# Minibinder substitutions against a Cytophagales DNA-binding response regulator

Target sequence (possibly one domain of the protein): MITFFIIEDHTIVRQGLKQLLAKYSEMKVLEEFGTPEKVLEALAVQQPDIVLCDINLPGMDGLSLTEKIKQKFPDQKVIILTMHQKEFYVLKAFDAGADGYFHKDTEENELIMGIKKVYNGQKYFCQSVSQILINRLLDTKNSAGKNLLPTLTFREKEVLEQVVAGLGNREIGDKLCISTRTVENHRANILRKFGLKNTVELVKFAIENSLV

Starting minibinder, 76 residues: NNRKRLYITEEDADSLEKMVERYLNRKEPPSEEKIVELKRKLARFLEQVSPDDPELHDKLMEIVFKLMELLKRMAQ

A model of the two together, with the target as the first chain:
Amino acid sequence: MITFFIIEDHTIVRQGLKQLLAKYSEMKVLEEFGTPEKVLEALAVQQPDIVLCDINLPGMDGLSLTEKIKQKFPDQKVIILTMHQKEFYVLKAFDAGADGYFHKDTEENELIMGIKKVYNGQKYFCQSVSQILINRLLDTKNSAGKNLLPTLTFREKEVLEQVVAGLGNREIGDKLCISTRTVENHRANILRKFGLKNTVELVKFAIENSLV
Amino acid sequence: NNRKRLYITEEDADSLEKMVERYLNRKEPPSEEKIVELKRKLARFLEQVSPDDPELHDKLMEIVFKLMELLKRMAQ
């Protein structure tokens, strides 16, 4: 019997995951969460075999939650299930201590096989993102490196995505419902974090490093 | 096409995994030269796994994770 917590803010997705797991008699969902705030308290009362966690959660993102879970419960297995496949998210999930990583479009048979591998103490990142991990391991100029890329906040990541899409500060502010001044501050912070001088360098850097 | 004889086997992957596991189970880190050797073997194996053998690819990914864990320990 493999037991789960599910942490996902979209009710339809959360119920779909529950129904998918219910097809397997060896699998049981113990508890569901729409927000991250109660998860650590619940883990103190009852630890499942696996926590299934989305990255996009209200308040605290699922990568930060994964770090906190691993800090308090080092043996707790955590699988990220998300729509994100870009290098930034995959590498941050690995660094946060995630035991598994799946794209939400991953085929059911691969998801179930990967769940069983994680239950048995292995790590499993789905095949669609495997090359990202291989490249990090085998990159000779960064082979001994750790934190090669600075940590962007969630808001900074959203701004970066729109900058690469070619939007100006006003367009980004309108789309993200923030002032142009706030957009300018995020862009300046992103540039400083990467050690870049201007938008042209930022766009080139982001594309070359698969940040978006 | 005669590319089939260039593919690695499960025994090749098992041998590499045992080498990496030996270092994971020891307190003394491997030399930098040994790390380069392990990476070169793993890179060659990843290029030589049959596209029709996803199970062997998954096994190589297990070795990727173990070597990444070893490197993380050495950096601490």
């Amino acid at each position: 019997m493999i037991t789960f917590f599910i942490i996902e803010d979209h009710t339809i997705v959360r119920q779909g995951l529950k129904q998918l797991l219910a097809k397997y008699s060896e699998m049981k969902v113990l508890e569901e969460f729409g927000t991250p705030e109660k998860v650590l308290e619940a883990l103190a009362v009852q630890q499942p075999d696996i926590v299934l966690c989305d990255i996009n959660l209200p308040g605290m993102d699922g990568l930060s939650l994964t770090e906190k879970i691993k800090q308090k419960f080092p043996d707790q297995k955590v699988i990220i299930l998300t729509m994100h496949q870009k290098e930034f998210y995959v590498l941050k999930a690995f660094d946060a201590g995630a035991d598994g990583y799946f794209h939400k479009d991953t085929e059911e048979n691969e998801l179930i096989m990967g769940i069983k591998k994680v239950y048995n103490g292995q790590k499993y990142f789905c095949q669609s993102v495997s090359q990202i991990l291989i490249n990090r391991l085998l990159d000779t100029k960064n082979s001994a490196g750790k934190n090669l890329l600075p940590t962007l906040t969630f808001r900074e990541k959203e701004v970066l995505e729109q900058v690469v899409a070619g939007l100006g500060n006003r367009e980004i502010g309108d789309k993200l419902c923030i002032s142009t001044r706030t957009v300018e501050n995020h862009r300046a912070n992103i540039l400083r974090k990467f050690g870049l001088k201007n938008t042209v360098e930022l766009v080139k850097f982001a594309i070359e490093n698969s940040l978006v | 096409n005669n590319r089939k004889r260039l593919y690695i086997t499960e025994e090749d992957a098992d041998s590499l995994e045992k080498m990496v596991e030996r270092y994971l189970n020891r307190k003394e880190p491997p030399s930098e030269e040994k790390i380069v050797e392990l990476k070169r073997k793993l890179a060659r194996f990843l290029e030589q796994v049959s596209p029709d053998d996803p199970e062997l690819h998954d096994k190589l990914m297990e070795i990727v994770f173990k070597l990444m864990e070893l490197l993380k320990r050495m950096a601490q």

The target site combined a largely hydrophobic helical surface (F94, L133, I134, L137, L138) with a loop spanning Q122 to F125 and the nearby, charged K117. The binder faced it with helices 2 and 3. All structures and outcomes here were computed, and no affinity was measured. Each candidate was compared with the parent sequence, the best design up to that point.

## E28→L

E28→L was predicted to make no difference to binding. The modelled pose shifted, but neither side chain at this binder loop position kept any lasting contact with the target.

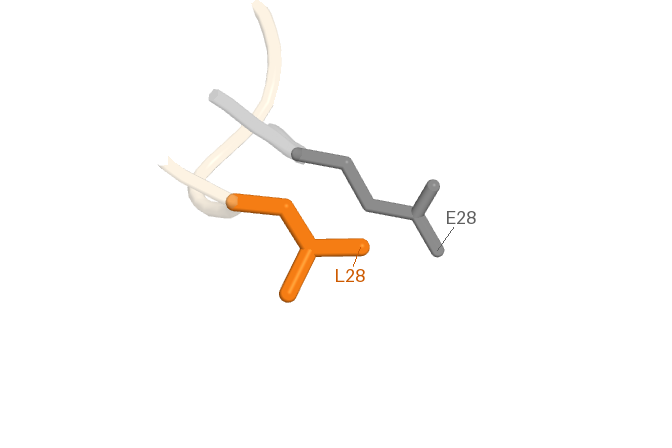
E28→L, with no target residue close enough to draw; close-ups show old side chains in gray, new ones in orange and target residues in blue. Only one of the repeated predictions is pictured each time, with dashes for its possible hydrogen bonds; the text counts only contacts that most of the models share.

## L42→M

On this prediction, L42→M left binding unchanged. Both hydrophobic side chains only grazed target L137 from helix 2, so the parent sequence stayed.

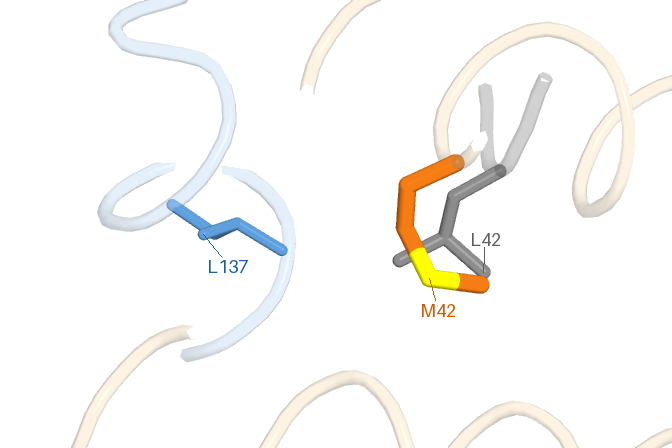
L42→M beside target L137.

## V64→M and F65→M

Against the target, the V64→M, F65→M candidate was predicted to perform far worse than the parent sequence. On helix 3, V64 had rested against target L137, and F65 against F94, K123, F125 and L133. The candidate could not be placed reliably. Flexible methionines may have filled this surface poorly, though neither was tested alone.

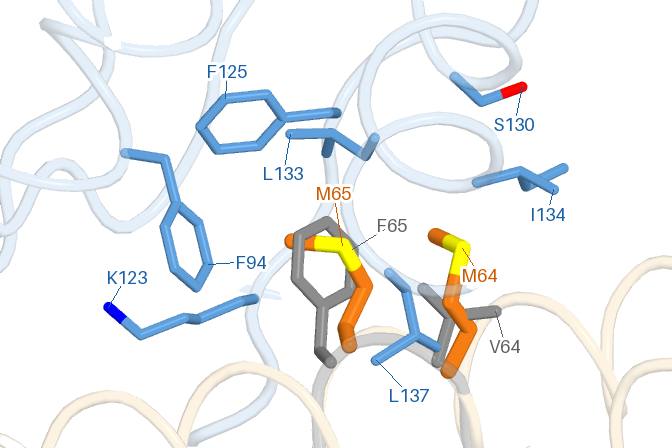
V64→M and F65→M with target F94, K123, F125, L133 and L137.

## F65→Y and M68→L

F65→Y with M68→L was a predicted gain for binding. Y65 kept the phenylalanine's contacts and added a hydrogen bond to the backbone of target F125. L68, also on helix 3, retained target F94, L133, R136 and L137. Binder V64 picked up L133 and I134, while M61 lost L133. The credit could not be divided, and both substitutions were carried forward.

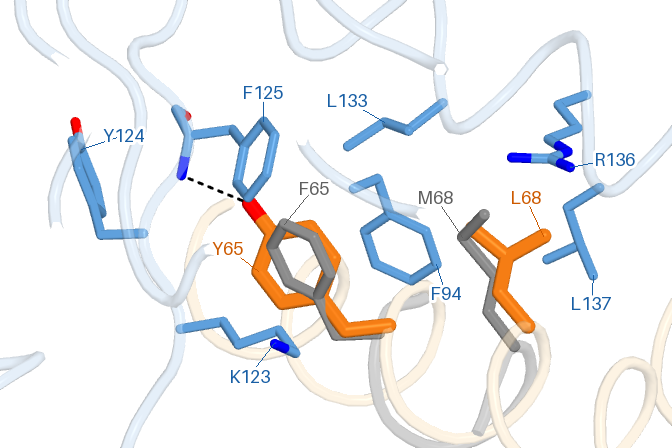
F65→Y and M68→L with target F94, F125, L133, R136 and L137.

## E62→Q

With E62→Q, the binder ranked above the parent sequence in predicted binding. On helix 3, the glutamate had hydrogen-bonded to target Q122. Glutamine still lay against Q122 but bonded to the K123 backbone, and binder D58 settled against K117. An amide can donate hydrogen bonds as well as accept them, which may have suited this loop. Q62 was kept.

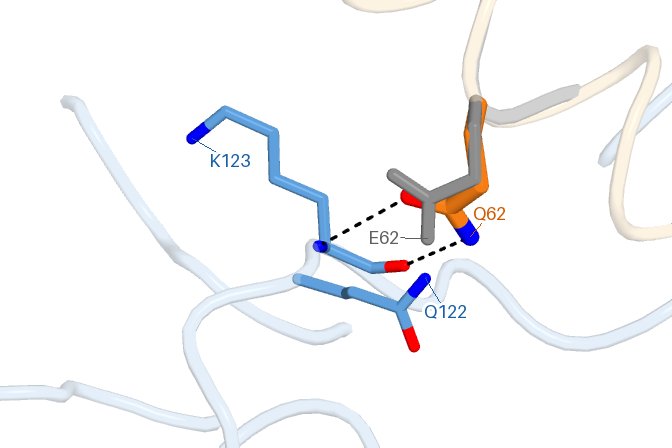
E62→Q with target Q122 and K123.

## L68→I

With L68→I, predicted affinity fell sharply. Isoleucine met the same four target residues as leucine, and only binder Y65's contact with Y124 disappeared, too little to explain the drop. Branching close to the backbone may have fitted this spot badly.

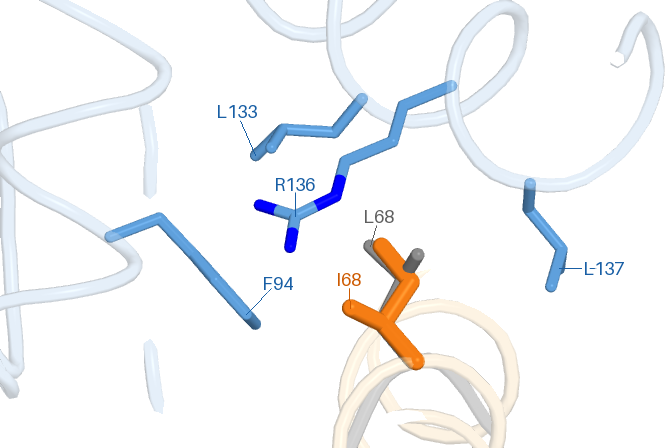
L68→I with target F94, L133, R136 and L137.

## K39→S and L67→Y

K39→S with L67→Y was expected to impair binding severely. K39, on helix 2, had lain against target L137 and hydrogen-bonded to its backbone, whereas the short serine hardly reached it. Y67, on helix 3, kept the leucine's L137 contact, but binder M61 lost S130 and V64 lost I134. Lost reach or added bulk could have been responsible.

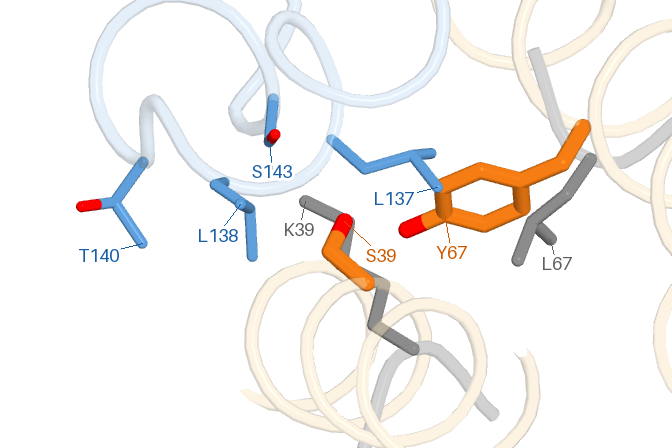
K39→S and L67→Y with target L137 and L138.

## S50→D

On this prediction, S50→D made binding no different. Neither residue engaged the target from this binder loop. A salt bridge appeared between binder E55 and target K117, without evident benefit.

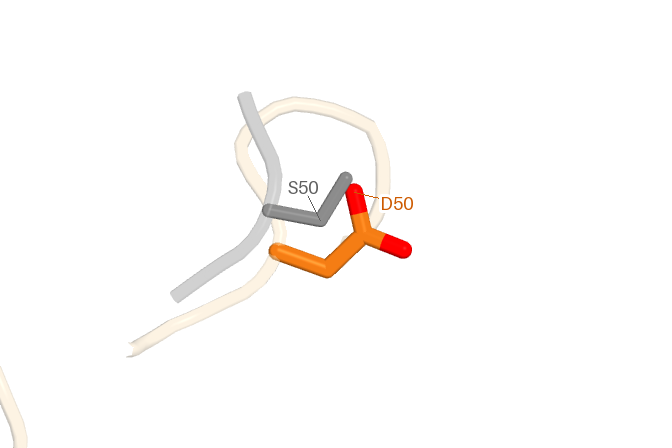
S50→D, with no target residue close enough to draw.

## D58→N

The D58→N candidate was predicted to perform on par with the parent sequence. Asparagine stayed against target K117 and Y124 but gave up the aspartate's salt bridge to K117. Binder E55 formed one instead, perhaps compensating for the charge removed from helix 3.

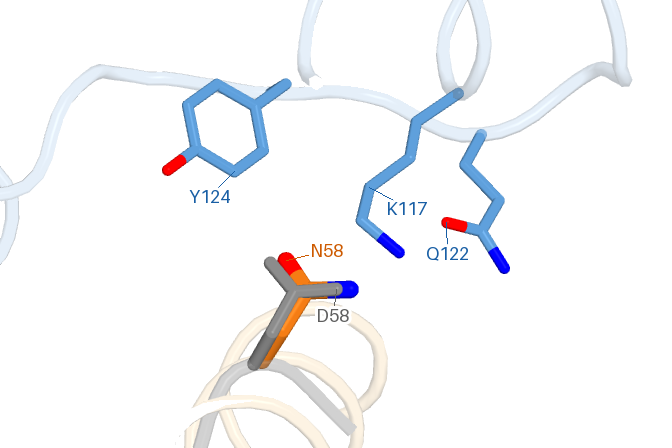
D58→N with target K117, Q122 and Y124.

## L68→G and L71→F

L68→G with L71→F was a large predicted loss for binding. Glycine only brushed target F94 and L137, vacating the space leucine had filled. Further along helix 3, F71 pressed against L137, which L71 had scarcely reached. Binder I35 and K39 found new partners, while M61 and V64 each lost one. The missing side chain, and glycine's tendency to destabilize helices, offered plausible but unisolated causes.

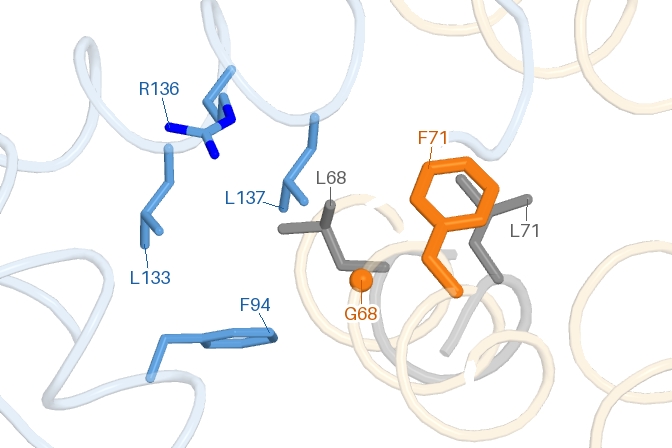
L68→G and L71→F with target F94, L133, R136 and L137.

## K39→I

With K39→I, the binder was predicted to rank below the parent sequence. Isoleucine still touched target L137 but could not hydrogen-bond to its backbone, and binder A43 lost L138. Together with the serine candidate, this suggested that the position favored a long side chain with a polar tip.

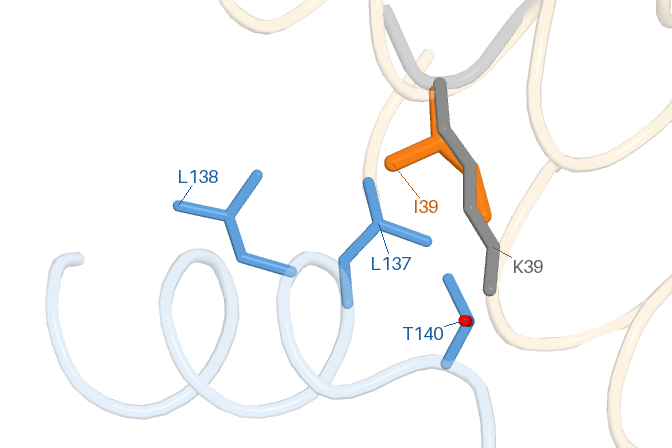
K39→I with target L137, L138 and T140.

## D58→N and Y65→F

With D58→N and Y65→F, predicted affinity stayed put. N58 hydrogen-bonded to target Q122, and binder E55 again took over the K117 salt bridge. F65 lost Y124 and the bond to the F125 backbone but kept the other contacts. Since D58→N alone had also been neutral, the ring probably mattered more than its hydroxyl. The parent sequence retained D58 and Y65.

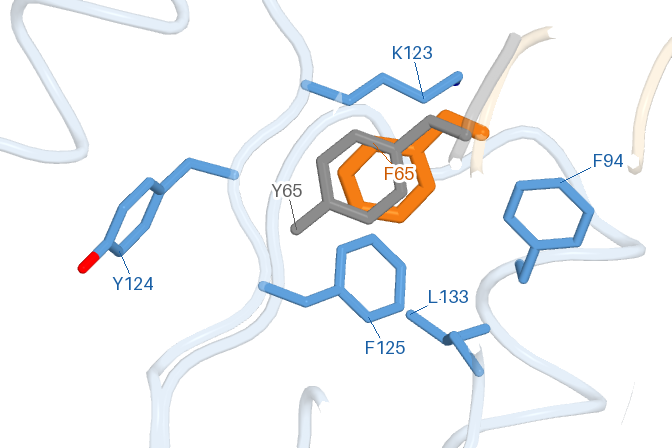
Y65→F with target F94, K123, Y124, F125 and L133.

## A43→R

A43→R was predicted to improve binding. Alanine had simply touched target L138 from helix 2. Arginine kept that contact and hydrogen-bonded to the L138 backbone, and binder K39 also came against L138. A long aliphatic stem with a hydrogen-bonding tip seemed to suit a place offering both a greasy side chain and an accessible backbone. R43 joined the parent sequence.

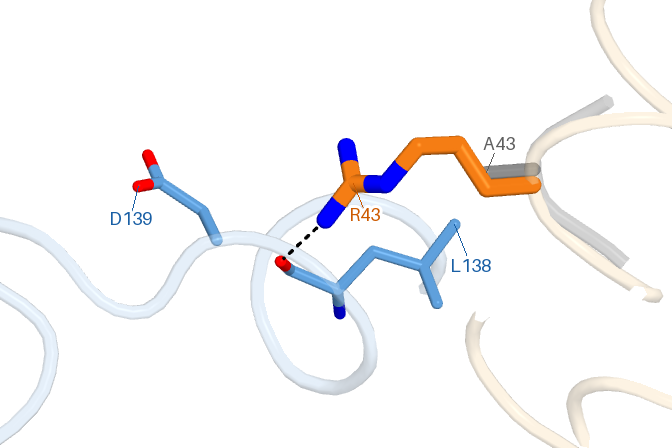
A43→R with target L138 and D139.

## E47→D

On this prediction, E47→D left binding as it was. The substitution shortened an acidic side chain on helix 2 that had no persistent target partner before or after.

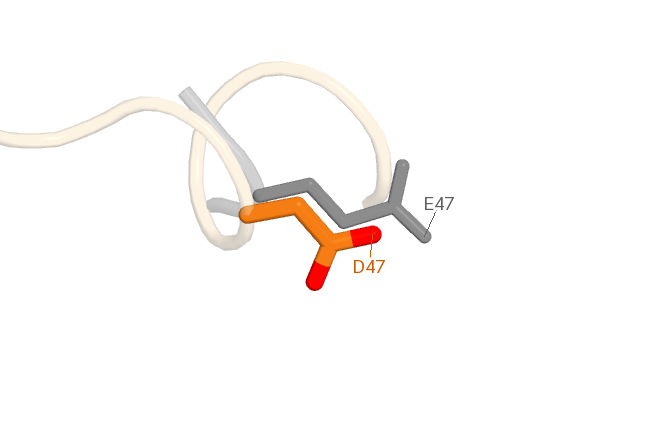
E47→D, with no target residue close enough to draw.

## P54→K

Against the target, the P54→K candidate was expected to match the parent sequence. Like proline, lysine only skimmed target Q127 from helix 3, so its charge apparently found no use.

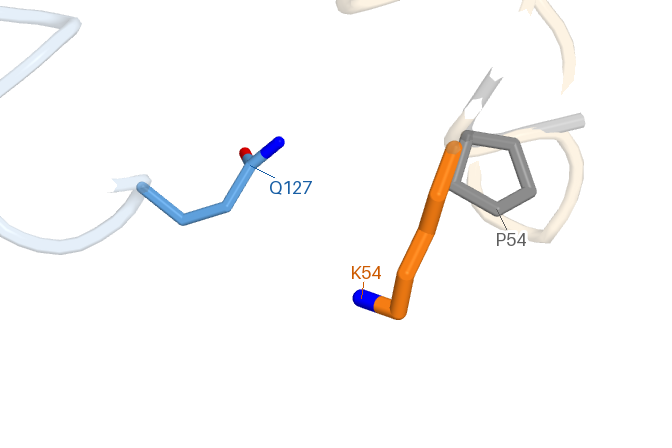
P54→K beside target Q127.

## L42→K and Q62→Y

L42→K with Q62→Y was a heavy predicted loss for binding. L42 had been at the fringe of target L137, while Q62 had touched Q122 and bonded to the K123 backbone. No trustworthy binding arrangement emerged, leaving no new contacts to interpret. Charge at a hydrophobic position or a bulky ring against the target loop could each have been disruptive.

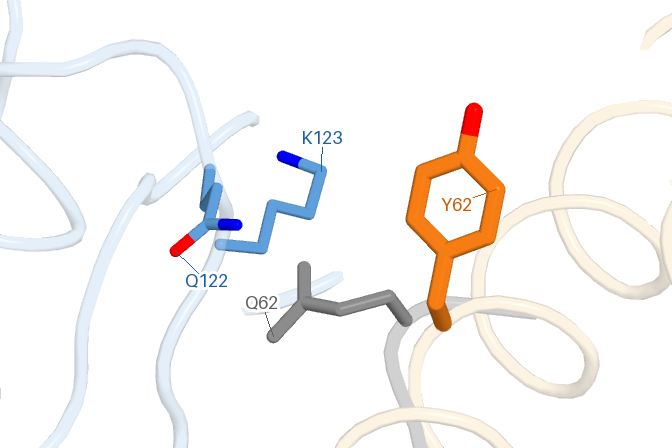
Q62→Y with target Q122 and K123.

## Q62→L and L67→I

With Q62→L and L67→I, the binder ranked below the parent sequence in computed binding. L62 stayed against target Q122 but lacked the amide to bond with the K123 backbone. I67 preserved the L137 contact, while binder D58 loosened from K117 and V64 from L133. The lost bond fitted the earlier glutamine result, although I67 may have contributed.

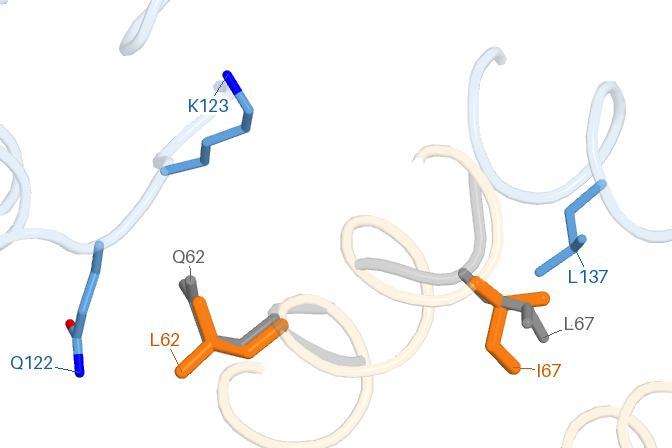
Q62→L and L67→I with target Q122, K123 and L137.

## M61→F and Y65→L

With M61→F and Y65→L, predicted affinity dropped steeply. On helix 3, F61 added target F125 and L133 to the methionine's S130 and I134. L65 kept only F94 and K123, losing L133, F125 and the backbone bond. Binder D58 and V64 also shed contacts. The new ring apparently could not replace the one removed, and may itself have crowded the interface.

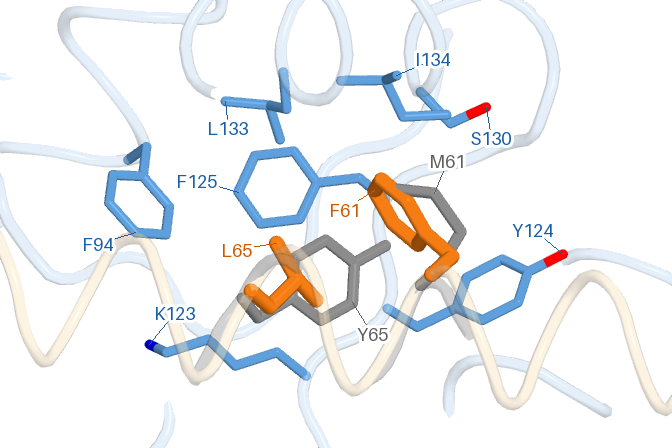
M61→F and Y65→L with target F94, K123, F125, S130, L133 and I134.

## The resulting design

The best design carried A43→R, E62→Q, F65→Y and M68→L. It was predicted to bind far better than the start, with a confidently modelled interface.

Final sequence: NNRKRLYITEEDADSLEKMVERYLNRKEPPSEEKIVELKRKLRRFLEQVSPDDPELHDKLMQIVYKLLELLKRMAQ

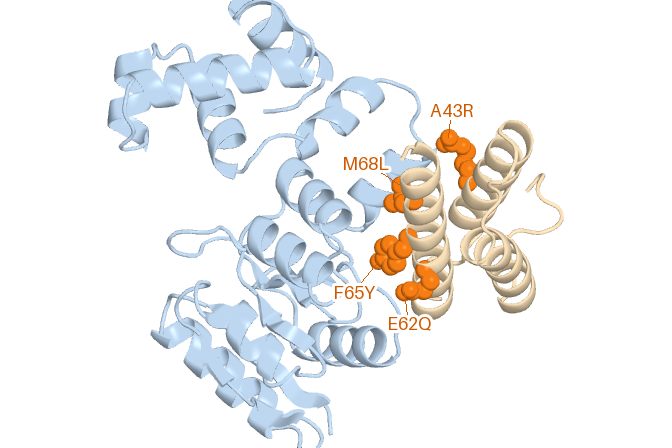
The final complex, with the target in pale blue, the binder in pale orange and side chains that differ from the start as orange spheres.

## What the target wanted

The predictions favored a hydrophobic center on binder helix 3: an aromatic ring at 65 against target F94, K123, F125 and L133, and leucine at 68 against F94, L133, R136 and L137. Binder M61, V64 and L67, with L46 from helix 2, completed the cover over target I134 and L137.

Around that center, they favored polar side chains able to reach the target backbone, notably binder Q62 to K123 and R43 to L138. Lysine was preferred at 39, although its own backbone bond was absent from the final model, where K72 bonded to the backbone of target D95. Binder D58 paired with target K117, but its charge appeared replaceable.

The predictions argued against isoleucine at 39 or 68. Removing the ring at 65, the amide at 62 or the side chain at 68 also fared badly, though only in paired substitutions. The single substitutions at 28, 42, 47, 50 and 54, all at or beyond the interface edge, offered no predicted gain.